Substitutions in an antibody Fv against a PemK/MazF family toxin

The target was a type II toxin-antitoxin system PemK/MazF family toxin from Alphaproteobacteria: MKRGAVVLAVVPGEYGKPRPAVVVQSNLFIPHHPSIIICPITSELQDTPISRLPVHSTKKNGLHLPSEIMIDKVIALHRKRIGPVIGALDEDTMLQLSRLLATFLGIAG

The starting Fv, numbered sequentially along each chain, was: VH: EVQLVESGAEVKKPGSSVKVSCKASGDGFNIYPFSWVRQAPGQGLEWMGGIIPVDDIANYAQKFQGRVTITADESTSTAYMELSSLRSEDTAVYYCARSSHRIYSEPPAYGGMGVWGQGTTVTVSS VL: QSALTQPASVSGSLGQSVTISCTGSSSNIGGYNDVSWYQQHPGKAPNLMIYDTNRASGVSNRFSGSKSGNTASLTISGLQAEDEADYYCSSAASPDTTVFGGGTKLTVL

Co-folded model of the target and the binder:
């Protein structure tokens, strides 16, 4: 599991169904840290440019529907809540996601 | 390619309890919803309850509240259902089932049961 | 007695189409988007055919599901002898519970 992996994950308080999420934690900390930081992915599209990043479904990313990465819902999950890897986002999408996260979190201006 | 293997058939007396196990193969046991569904002879399917192992919170159909206990053991990838105060009406085949979720729908928890155990026959007779 | 009502039996001739109905309420079918359909041959475990209007993996395109208001429908076209089985619908009854319909015996003539 690396940064940019698309995984199935169970977010607390969401009635237990696994959902897709992208790993946004640094590769340096993924092997040993007790938690994994993810952004949930939803197919309930809102088209809100700063808090959501649109992503098409592809075989590489493992998504089945047009979706949005939820930047405003970034969360740390216990490793037990991370299920199988189903795909990965491409480099261009991860660059956009990283920029949006930095903006949303107020990091480096 | 997950498989669910249930424990063997049981013959029980009224008033006793039965505990059926369901061992899952494959990855991700902790994050998938598991259900217990029974079927009395000549009757339809009846959802008894379920659990998501990582949350360790079971949910029960109202009919079985107070008599059924559903648990999960993450270390062995095994779900359990225990039904107490058995009566002849509890004679049935008991299935475990796992939700199949590469389908990215929001709640509710226990729909889309795509993987089923072979069923465990429990006979309650005096 | 089930909260979801199905006809006790339905019949059709080889090559024809049949539709099996599943009627609930706003508390289940009308309130959720998770209606499922299961096929069960005698002596075997149920098999998921439809989940929220989508066919399960490996299921023939002869099977289709639809929903309108509080009623869901399973349509089987091009009936084959192997389609003779019991069919069950299911729906959430709350965020964390589910119910089955009473079942429908399909006879292929």
């Amino acid at each position: 599991m690396k940064r940019g992996a698309v995984v199935l994950a169970v977010v607390p308080g969401e009635y237990g169904k696994p959902r897709p999420a992208v790993v946004v934690q640094s590769n340096l900390f993924i092997p040993h840290h007790p938690s994994i930081i993810i952004c949930p992915i939803t197919s309930e599209l809102q088209d809100t440019p700063i808090s959501r990043l649109p992503v098409h479904s592809t075989k590489k990313n493992g998504l089945h529907l047009p979706s949005e990465i939820m930047i405003d819902k970034v969360i740390a999950l216990h490793r037990k809540r991370i299920g199988p890897v189903i795909g990965a986002l491409d480099e261009d999408t991860m660059l956009q996601l990283s920029r949006l996260l930095a903006t949303f979190l107020g990091i480096a201006g | 390619e997950v498989q669910l293997v249930e424990s063997g058939a049981e013959v029980k007396k009224p008033g006793s309890s039965v505990k059926v196990s369901c061992k899952a193969s494959g990855d991700g046991f902790n994050i998938y919803p598991f259900s217990w569904v029974r079927q009395a002879p000549g009757q339809g399917l009846e959802w008894m309850g379920g659990i998501i192992p990582v949350d360790d919170i079971a949910n029960y159909a109202q009919k079985f509240q107070g008599r059924v206990t559903i648990t999960a053991d993450e270390s062995t990838s095994t779900a359990y259902m225990e039904l107490s105060s058995l009566r002849s009406e509890d004679t049935a085949v008991y299935y475990c089932a796992r939700s199949s979720h590469r389908i990215y729908s929001e709640p509710p928890a226990y729909g889309g049961m795509g993987v089923w155990g072979q069923g465990t026959t429990v006979t309650v007779s005096s | 007695q089930s909260a979801l009502t199905q006809p006790a039996s339905v019949s059709g001739s080889l090559g024809q189409s049949v539709t099996i109905s599943c009627t609930g309420s706003s508390s289940n079918i009308g309130g959720y988007n998770d209606v499922s359909w299961y096929q069960q041959h005698p002596g075997k475990a149920p098999n998921l055919m439809i989940y929220d209007t989508n066919r399960a993996s490996g299921v023939s395109n002869r099977f289709s599901g639809s929903k309108s208001g509080n009623t869901a429908s399973l349509t089987i076209s091009g009936l084959q002898a192997e389609d003779e089985a019991d069919y069950y619908c299911s729906s959430a009854a709350s965020p964390d519970t589910t119910v089955f319909g009473g079942g429908t015996k399909l006879t292929v003539l």

All structures were computed rather than measured, so every effect on binding is a prediction.

1. Heavy isoleucine 103, a CDR-H3 residue with no persistent target contact, was changed to glutamate. Predicted affinity was much higher, and the mutant became the reference, the design on which further substitutions were made and judged. Glu103 lay against target Pro20, paired its backbone with that of Ser43, and hydrogen-bonded to the backbone of His64 and Leu65. The carboxylate probably anchored the loop by accepting hydrogen bonds, which a hydrocarbon side chain cannot do.

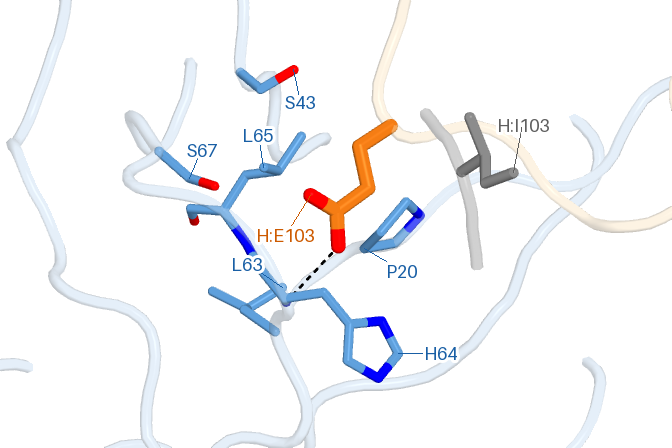
Heavy isoleucine 103 (gray, old binder superposed on the new pose) to glutamate (orange), with target Pro20, Ser43, His64 and Leu65 (blue). The close-ups each come from a single predicted structure, whose polar contacts are dashed; the text follows the consensus of the predictions, so the two can differ.

2. Heavy aspartate 55 in CDR-H2, which formed a salt bridge with target Arg81, was changed to tyrosine. Computed binding went down sharply, and the reference was kept. The mutant could not be placed reliably on the target, so loss of the charge pair was only a plausible explanation.

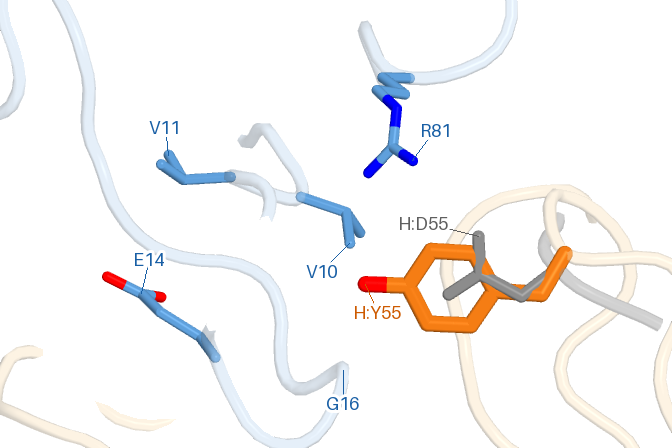
Heavy aspartate 55 to tyrosine, with target Val10, Glu14 and Arg81.

3. This mutant combined heavy tyrosine 32 to phenylalanine, arginine 102 to valine and tyrosine 104 to glycine. Tyr32, in CDR-H1, had touched target Pro18; Arg102 had met target Lys17 and the Pro18 backbone; Tyr104 had only grazed target Arg19, Ser43 and Glu44. The set was predicted to be highly advantageous and became the reference. Phe32 contacted target Leu8, Pro18 and Pro84, Val102 preserved the arginine's contacts, and the Gly104 backbone hydrogen-bonded to target Arg19 and Ser43. Heavy Glu106 also gained bonds to the backbone of target Gly16 and Lys17. Better nonpolar packing and a more closely seated loop may both have contributed.

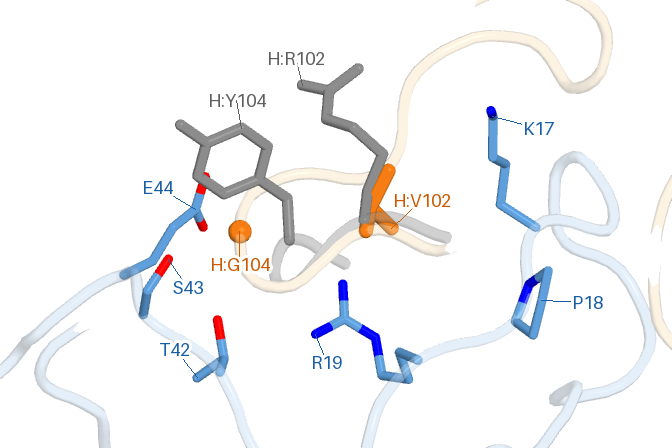
Heavy arginine 102 to valine and tyrosine 104 to glycine, with target Lys17, Pro18, Arg19 and Ser43.

4. Heavy valine 102 was changed to tyrosine, serine 105 to glutamate and glutamate 106 to aspartate. Val102 had contacted target Lys17 and Pro18, Ser105 had hydrogen-bonded to target Glu44, and Glu106 to the target backbone from Tyr15 to Lys17. Predicted affinity was much lower, and the mutant was set aside. Tyr102 lay on target Leu8, Pro18, Pro20 and Ile86 without the backbone bond to Pro18, Glu105 sat beside target Glu44, and Asp106 made no lasting contact. Charge repulsion, the shorter reach of aspartate and a displaced backbone were all possible causes.

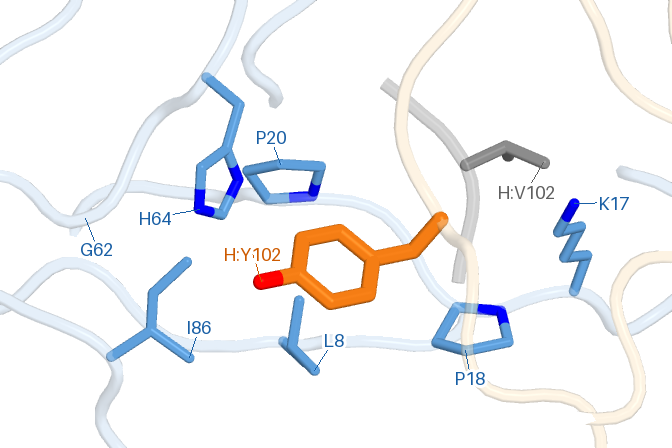
Heavy valine 102 to tyrosine, with target Leu8, Pro18, Pro20 and Ile86.

5. Heavy histidine 101, which rested on target Leu8, Pro18 and Pro20, was changed to tyrosine. The substitution was predicted to be strongly damaging and was not kept. Tyr101 retained Leu8 and Pro20 but left Pro18, which also lost its contact with heavy Ile31 and its backbone bond with heavy Val102. In this loop sequence, the larger ring apparently unseated its neighbours.

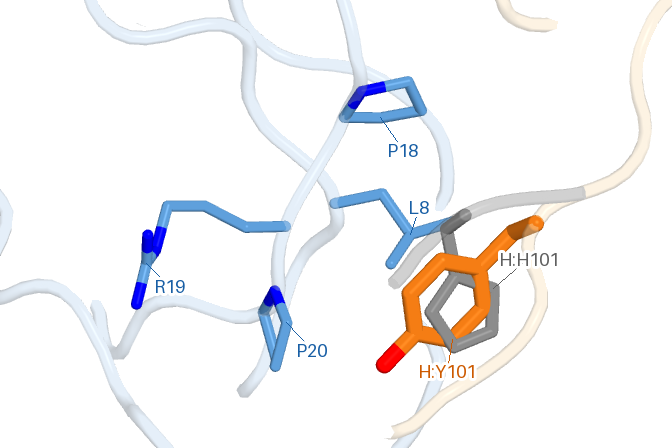
Heavy histidine 101 to tyrosine, with target Leu8, Pro18 and Pro20.

6. Heavy glutamate 103 to tryptophan was paired with heavy glutamate 106 to phenylalanine. The first glutamate had hydrogen-bonded to target Ser43, His64 and Leu65, and the second to the backbone of target Tyr15 to Lys17. Computed binding went down steeply, leaving the reference in place. Trp103 lay against target Pro20 and Leu63 to Leu65, and Phe106 against target Tyr15, but both sets of hydrogen bonds disappeared. Aromatic packing seemed a poor replacement for them.

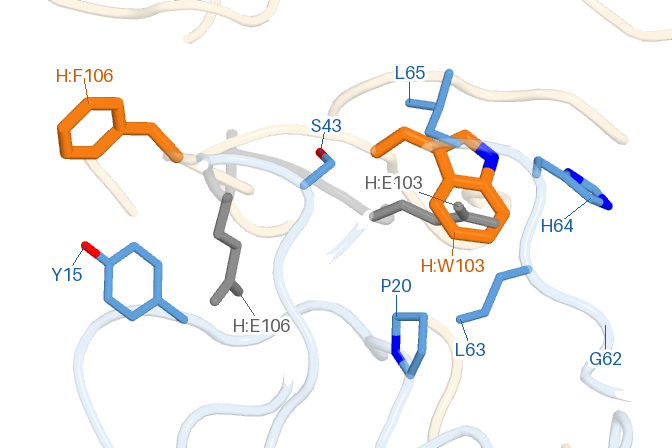
Heavy glutamate 103 to tryptophan and glutamate 106 to phenylalanine, with target Tyr15, Pro20, His64 and Leu65.

7. Heavy valine 102 was changed to tyrosine and glutamate 103 to glutamine. Their backbones had paired with those of target Pro18 and Ser43, respectively. The mutant had much lower predicted affinity and was discarded. Gln103 still bonded to the backbone of target His64 and Leu65 and added Ser67, while Tyr102 touched target Lys17. Both backbone pairings were lost, suggesting a poorly seated loop, although added bulk and lost charge could not be separated as causes.

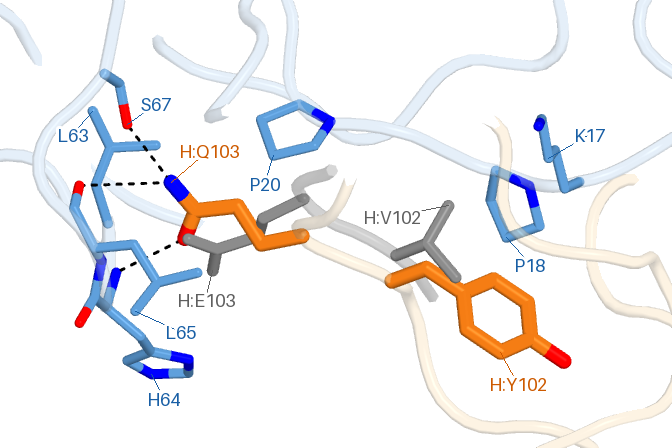
Heavy glutamate 103 to glutamine and valine 102 to tyrosine, with target Lys17, His64, Leu65 and Ser67.

8. Heavy serine 100 to glycine was combined with heavy histidine 101 to tyrosine. The serine backbone had bonded to target Lys17, and the histidine had covered target Leu8, Pro18 and Pro20. Computed binding went up, making this the reference. Both new residues preserved those contacts, and heavy Ser105 gained packing against target Glu44. Because only Gly100 distinguished this design from mutant 5, glycine appeared to supply the room or flexibility that Tyr101 needed.

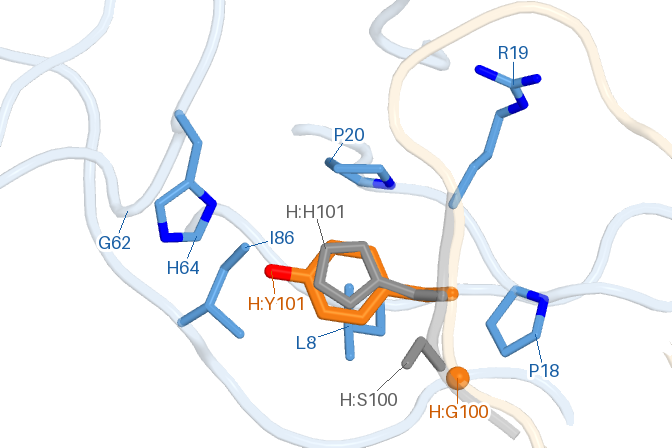
Heavy histidine 101 to tyrosine and serine 100 to glycine, with target Leu8, Pro18 and Pro20.

9. Heavy serine 99, which brushed target Lys17, was changed to aspartate, and heavy glycine 100, whose backbone bonded to that lysine, to histidine. The pair was predicted to be severely damaging and was dropped. Neither new residue held a target contact, and heavy Glu106 lost its bonds to target Gly16 and Lys17. Aspartate formed no salt bridge with the lysine, and histidine may have crowded the base of the loop.

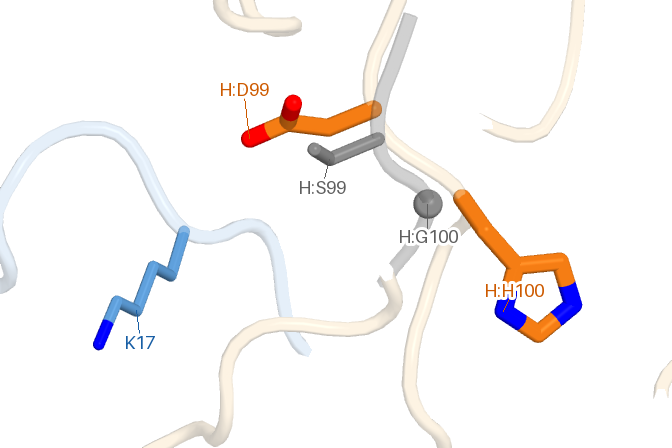
Heavy glycine 100 to histidine and serine 99 to aspartate, with target Lys17.

10. Heavy tyrosine 101 was changed to methionine and proline 107 to aspartate. The tyrosine had lain across target Leu8, Pro18 and Pro20, and the proline against target Lys17. Predicted affinity was far lower, and the reference stood. The Fv shifted on the target, with Met101 only skimming target Leu8 and Asp107 target Arg19, while heavy Glu103 lost its Pro20 packing and Ser43 backbone pairing on the target. Removing the flat ring, adding a charge, or both could have disturbed the loop.

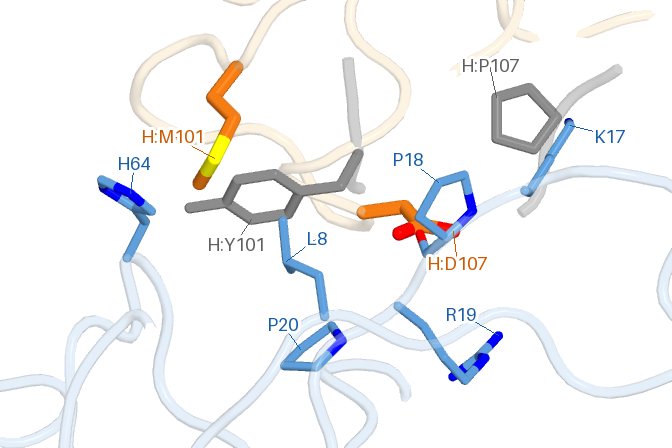
Heavy tyrosine 101 to methionine and proline 107 to aspartate, with the old binder superposed on the new pose and target Leu8, Lys17, Pro18 and Arg19 drawn.

11. The substitutions were heavy isoleucine 31 to tyrosine, valine 54 to isoleucine and glycine 100 to asparagine. Ile31 had contacted target Leu8, Val10, Pro18, Arg81 and Gly83; Val54, target Lys80 and Arg81; and Gly100, target Lys17. Computed binding went down markedly, so none was retained. Tyr31 left Leu8 and Pro18 and bonded to the backbone of target Lys80 and Ile82, while Ile54 met target Val10 and Arg81. Asn100 lacked the bond to Lys17, and heavy Glu106 lost its bonds to the target backbone. Crowding at position 100 would fit mutant 9, but was not isolated.

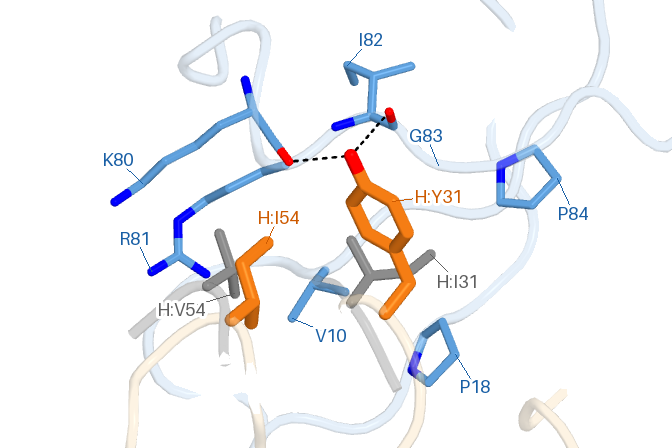
Heavy isoleucine 31 to tyrosine and valine 54 to isoleucine, with target Val10, Lys80, Arg81 and Ile82.

12. Heavy tyrosine 101 was changed to histidine, valine 102 to arginine and glutamate 103 to isoleucine. This segment had engaged target Leu8, Lys17, Pro18, Pro20, Ser43 and Leu63 to Leu65. Predicted affinity was much lower, and the reference was unchanged. His101 kept the tyrosine's contacts, and Arg102 formed a salt bridge with target Glu14 but approached the like-charged Arg19. Ile103 scarcely reached target Ser43 and Leu65. Given mutant 1, losing the glutamate's hydrogen bonds probably contributed.

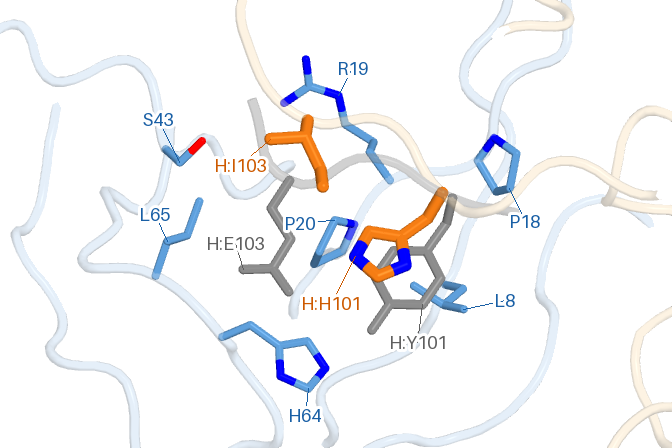
Heavy glutamate 103 to isoleucine and tyrosine 101 to histidine, with target Pro18, Pro20, Ser43 and Leu65.

13. Heavy proline 107, which leaned on target Lys17, was changed to valine. The substitution was predicted to be tolerated, with little change in binding, and was not adopted. Val107 made the same contact, suggesting that another compact nonpolar residue could serve. Heavy Glu106 lost its bonds to target Gly16 and Lys17 without evident cost, so that loss alone was unlikely to explain earlier declines.

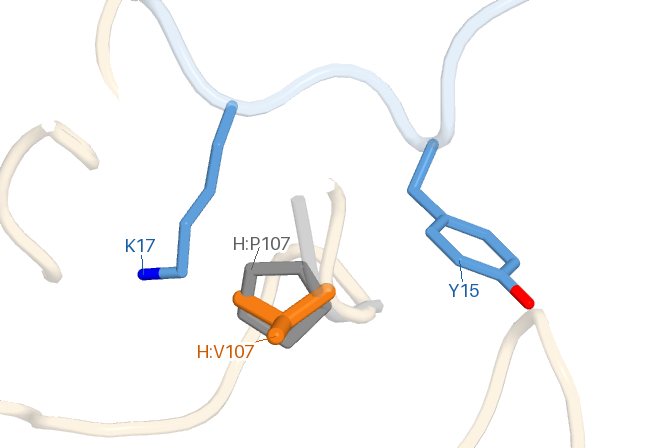
Heavy proline 107 to valine, with target Tyr15 and Lys17.

14. Heavy isoleucine 31 to threonine and heavy proline 107 to alanine were combined with light tyrosine 51 to glycine. Ile31 had covered the patch around target Val10; the other two had touched target Lys17, the framework tyrosine also through a hydrogen bond. Computed binding stayed about level, and the reference was retained. Thr31 kept target Val10, Arg81 and Gly83, while Ala107 made only marginal contact and Gly51 none that lasted. A new salt bridge between light Asp52 and target Lys17 may have offset the losses.

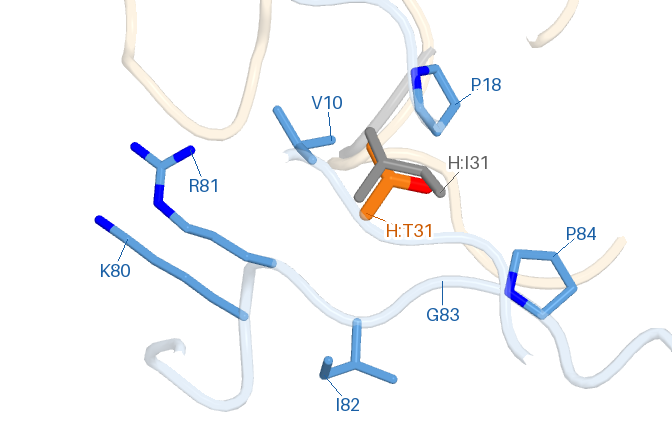
Heavy isoleucine 31 to threonine, with target Val10, Arg81 and Gly83.

15. Heavy glycine 104, whose backbone bonded to target Arg19 and Ser43, was changed to alanine. Predicted affinity was lower, and glycine was kept. Ala104 preserved those bonds, although heavy Ser105 lost packing against target Glu44 and heavy Glu106 released target Lys17. These changes did not clearly explain the decline; the added methyl group may have strained the loop.

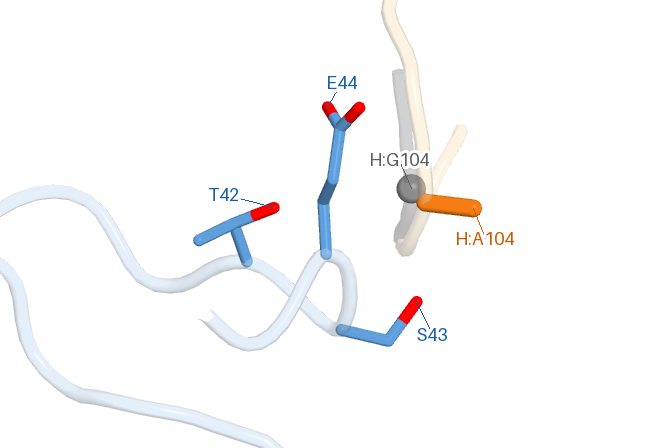
Heavy glycine 104 to alanine, with target Thr42, Ser43 and Glu44.

Mutant 8 was the best design overall, with a confidently modelled interface and much higher predicted affinity than the start. It carried heavy tyrosine 32 to phenylalanine, serine 100 to glycine, histidine 101 to tyrosine, arginine 102 to valine, isoleucine 103 to glutamate and tyrosine 104 to glycine.

Its sequence was: VH: EVQLVESGAEVKKPGSSVKVSCKASGDGFNIFPFSWVRQAPGQGLEWMGGIIPVDDIANYAQKFQGRVTITADESTSTAYMELSSLRSEDTAVYYCARSGYVEGSEPPAYGGMGVWGQGTTVTVSS VL: QSALTQPASVSGSLGQSVTISCTGSSSNIGGYNDVSWYQQHPGKAPNLMIYDTNRASGVSNRFSGSKSGNTASLTISGLQAEDEADYYCSSAASPDTTVFGGGTKLTVL

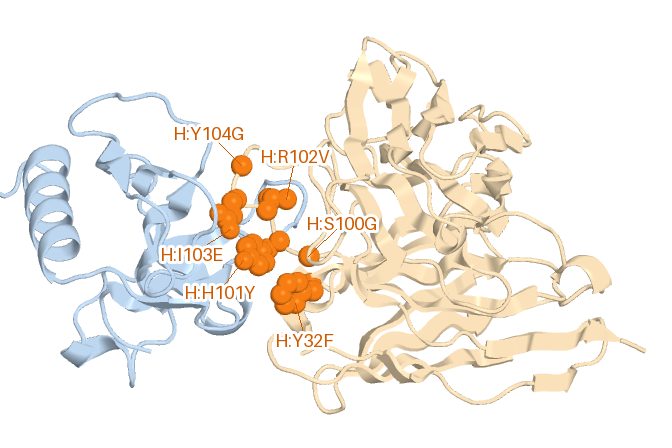
The final complex, with the target pale blue, the binder pale orange and side chains differing from the start as orange spheres.

The predictions favored an interface carried by heavy CDR-H3, its backbone hydrogen-bonded to target Lys17, Pro18, Arg19 and Ser43. The clearest preference was glutamate at heavy 103, facing the backbone of target His64 and Leu65. Around it, the favored heavy chain had glycine at 104, compact valine at 102, and a ring at 101 over target Leu8, Pro18 and Pro20, with tyrosine advantageous only alongside Gly100. Heavy Phe32 added nonpolar packing, heavy Asp55 paired with target Arg81, and heavy Glu106 reached the target backbone around Tyr15. Heavy 107 tolerated small nonpolar residues, and heavy 31 and light 51 accepted smaller ones in combination. The predictions argued against enlarging heavy Gly104 or replacing heavy Asp55 with tyrosine. On the weaker evidence of combined substitutions, they also disfavored larger residues at heavy 100, aromatics at heavy 102, 103 or 106, and an acid beside target Glu44.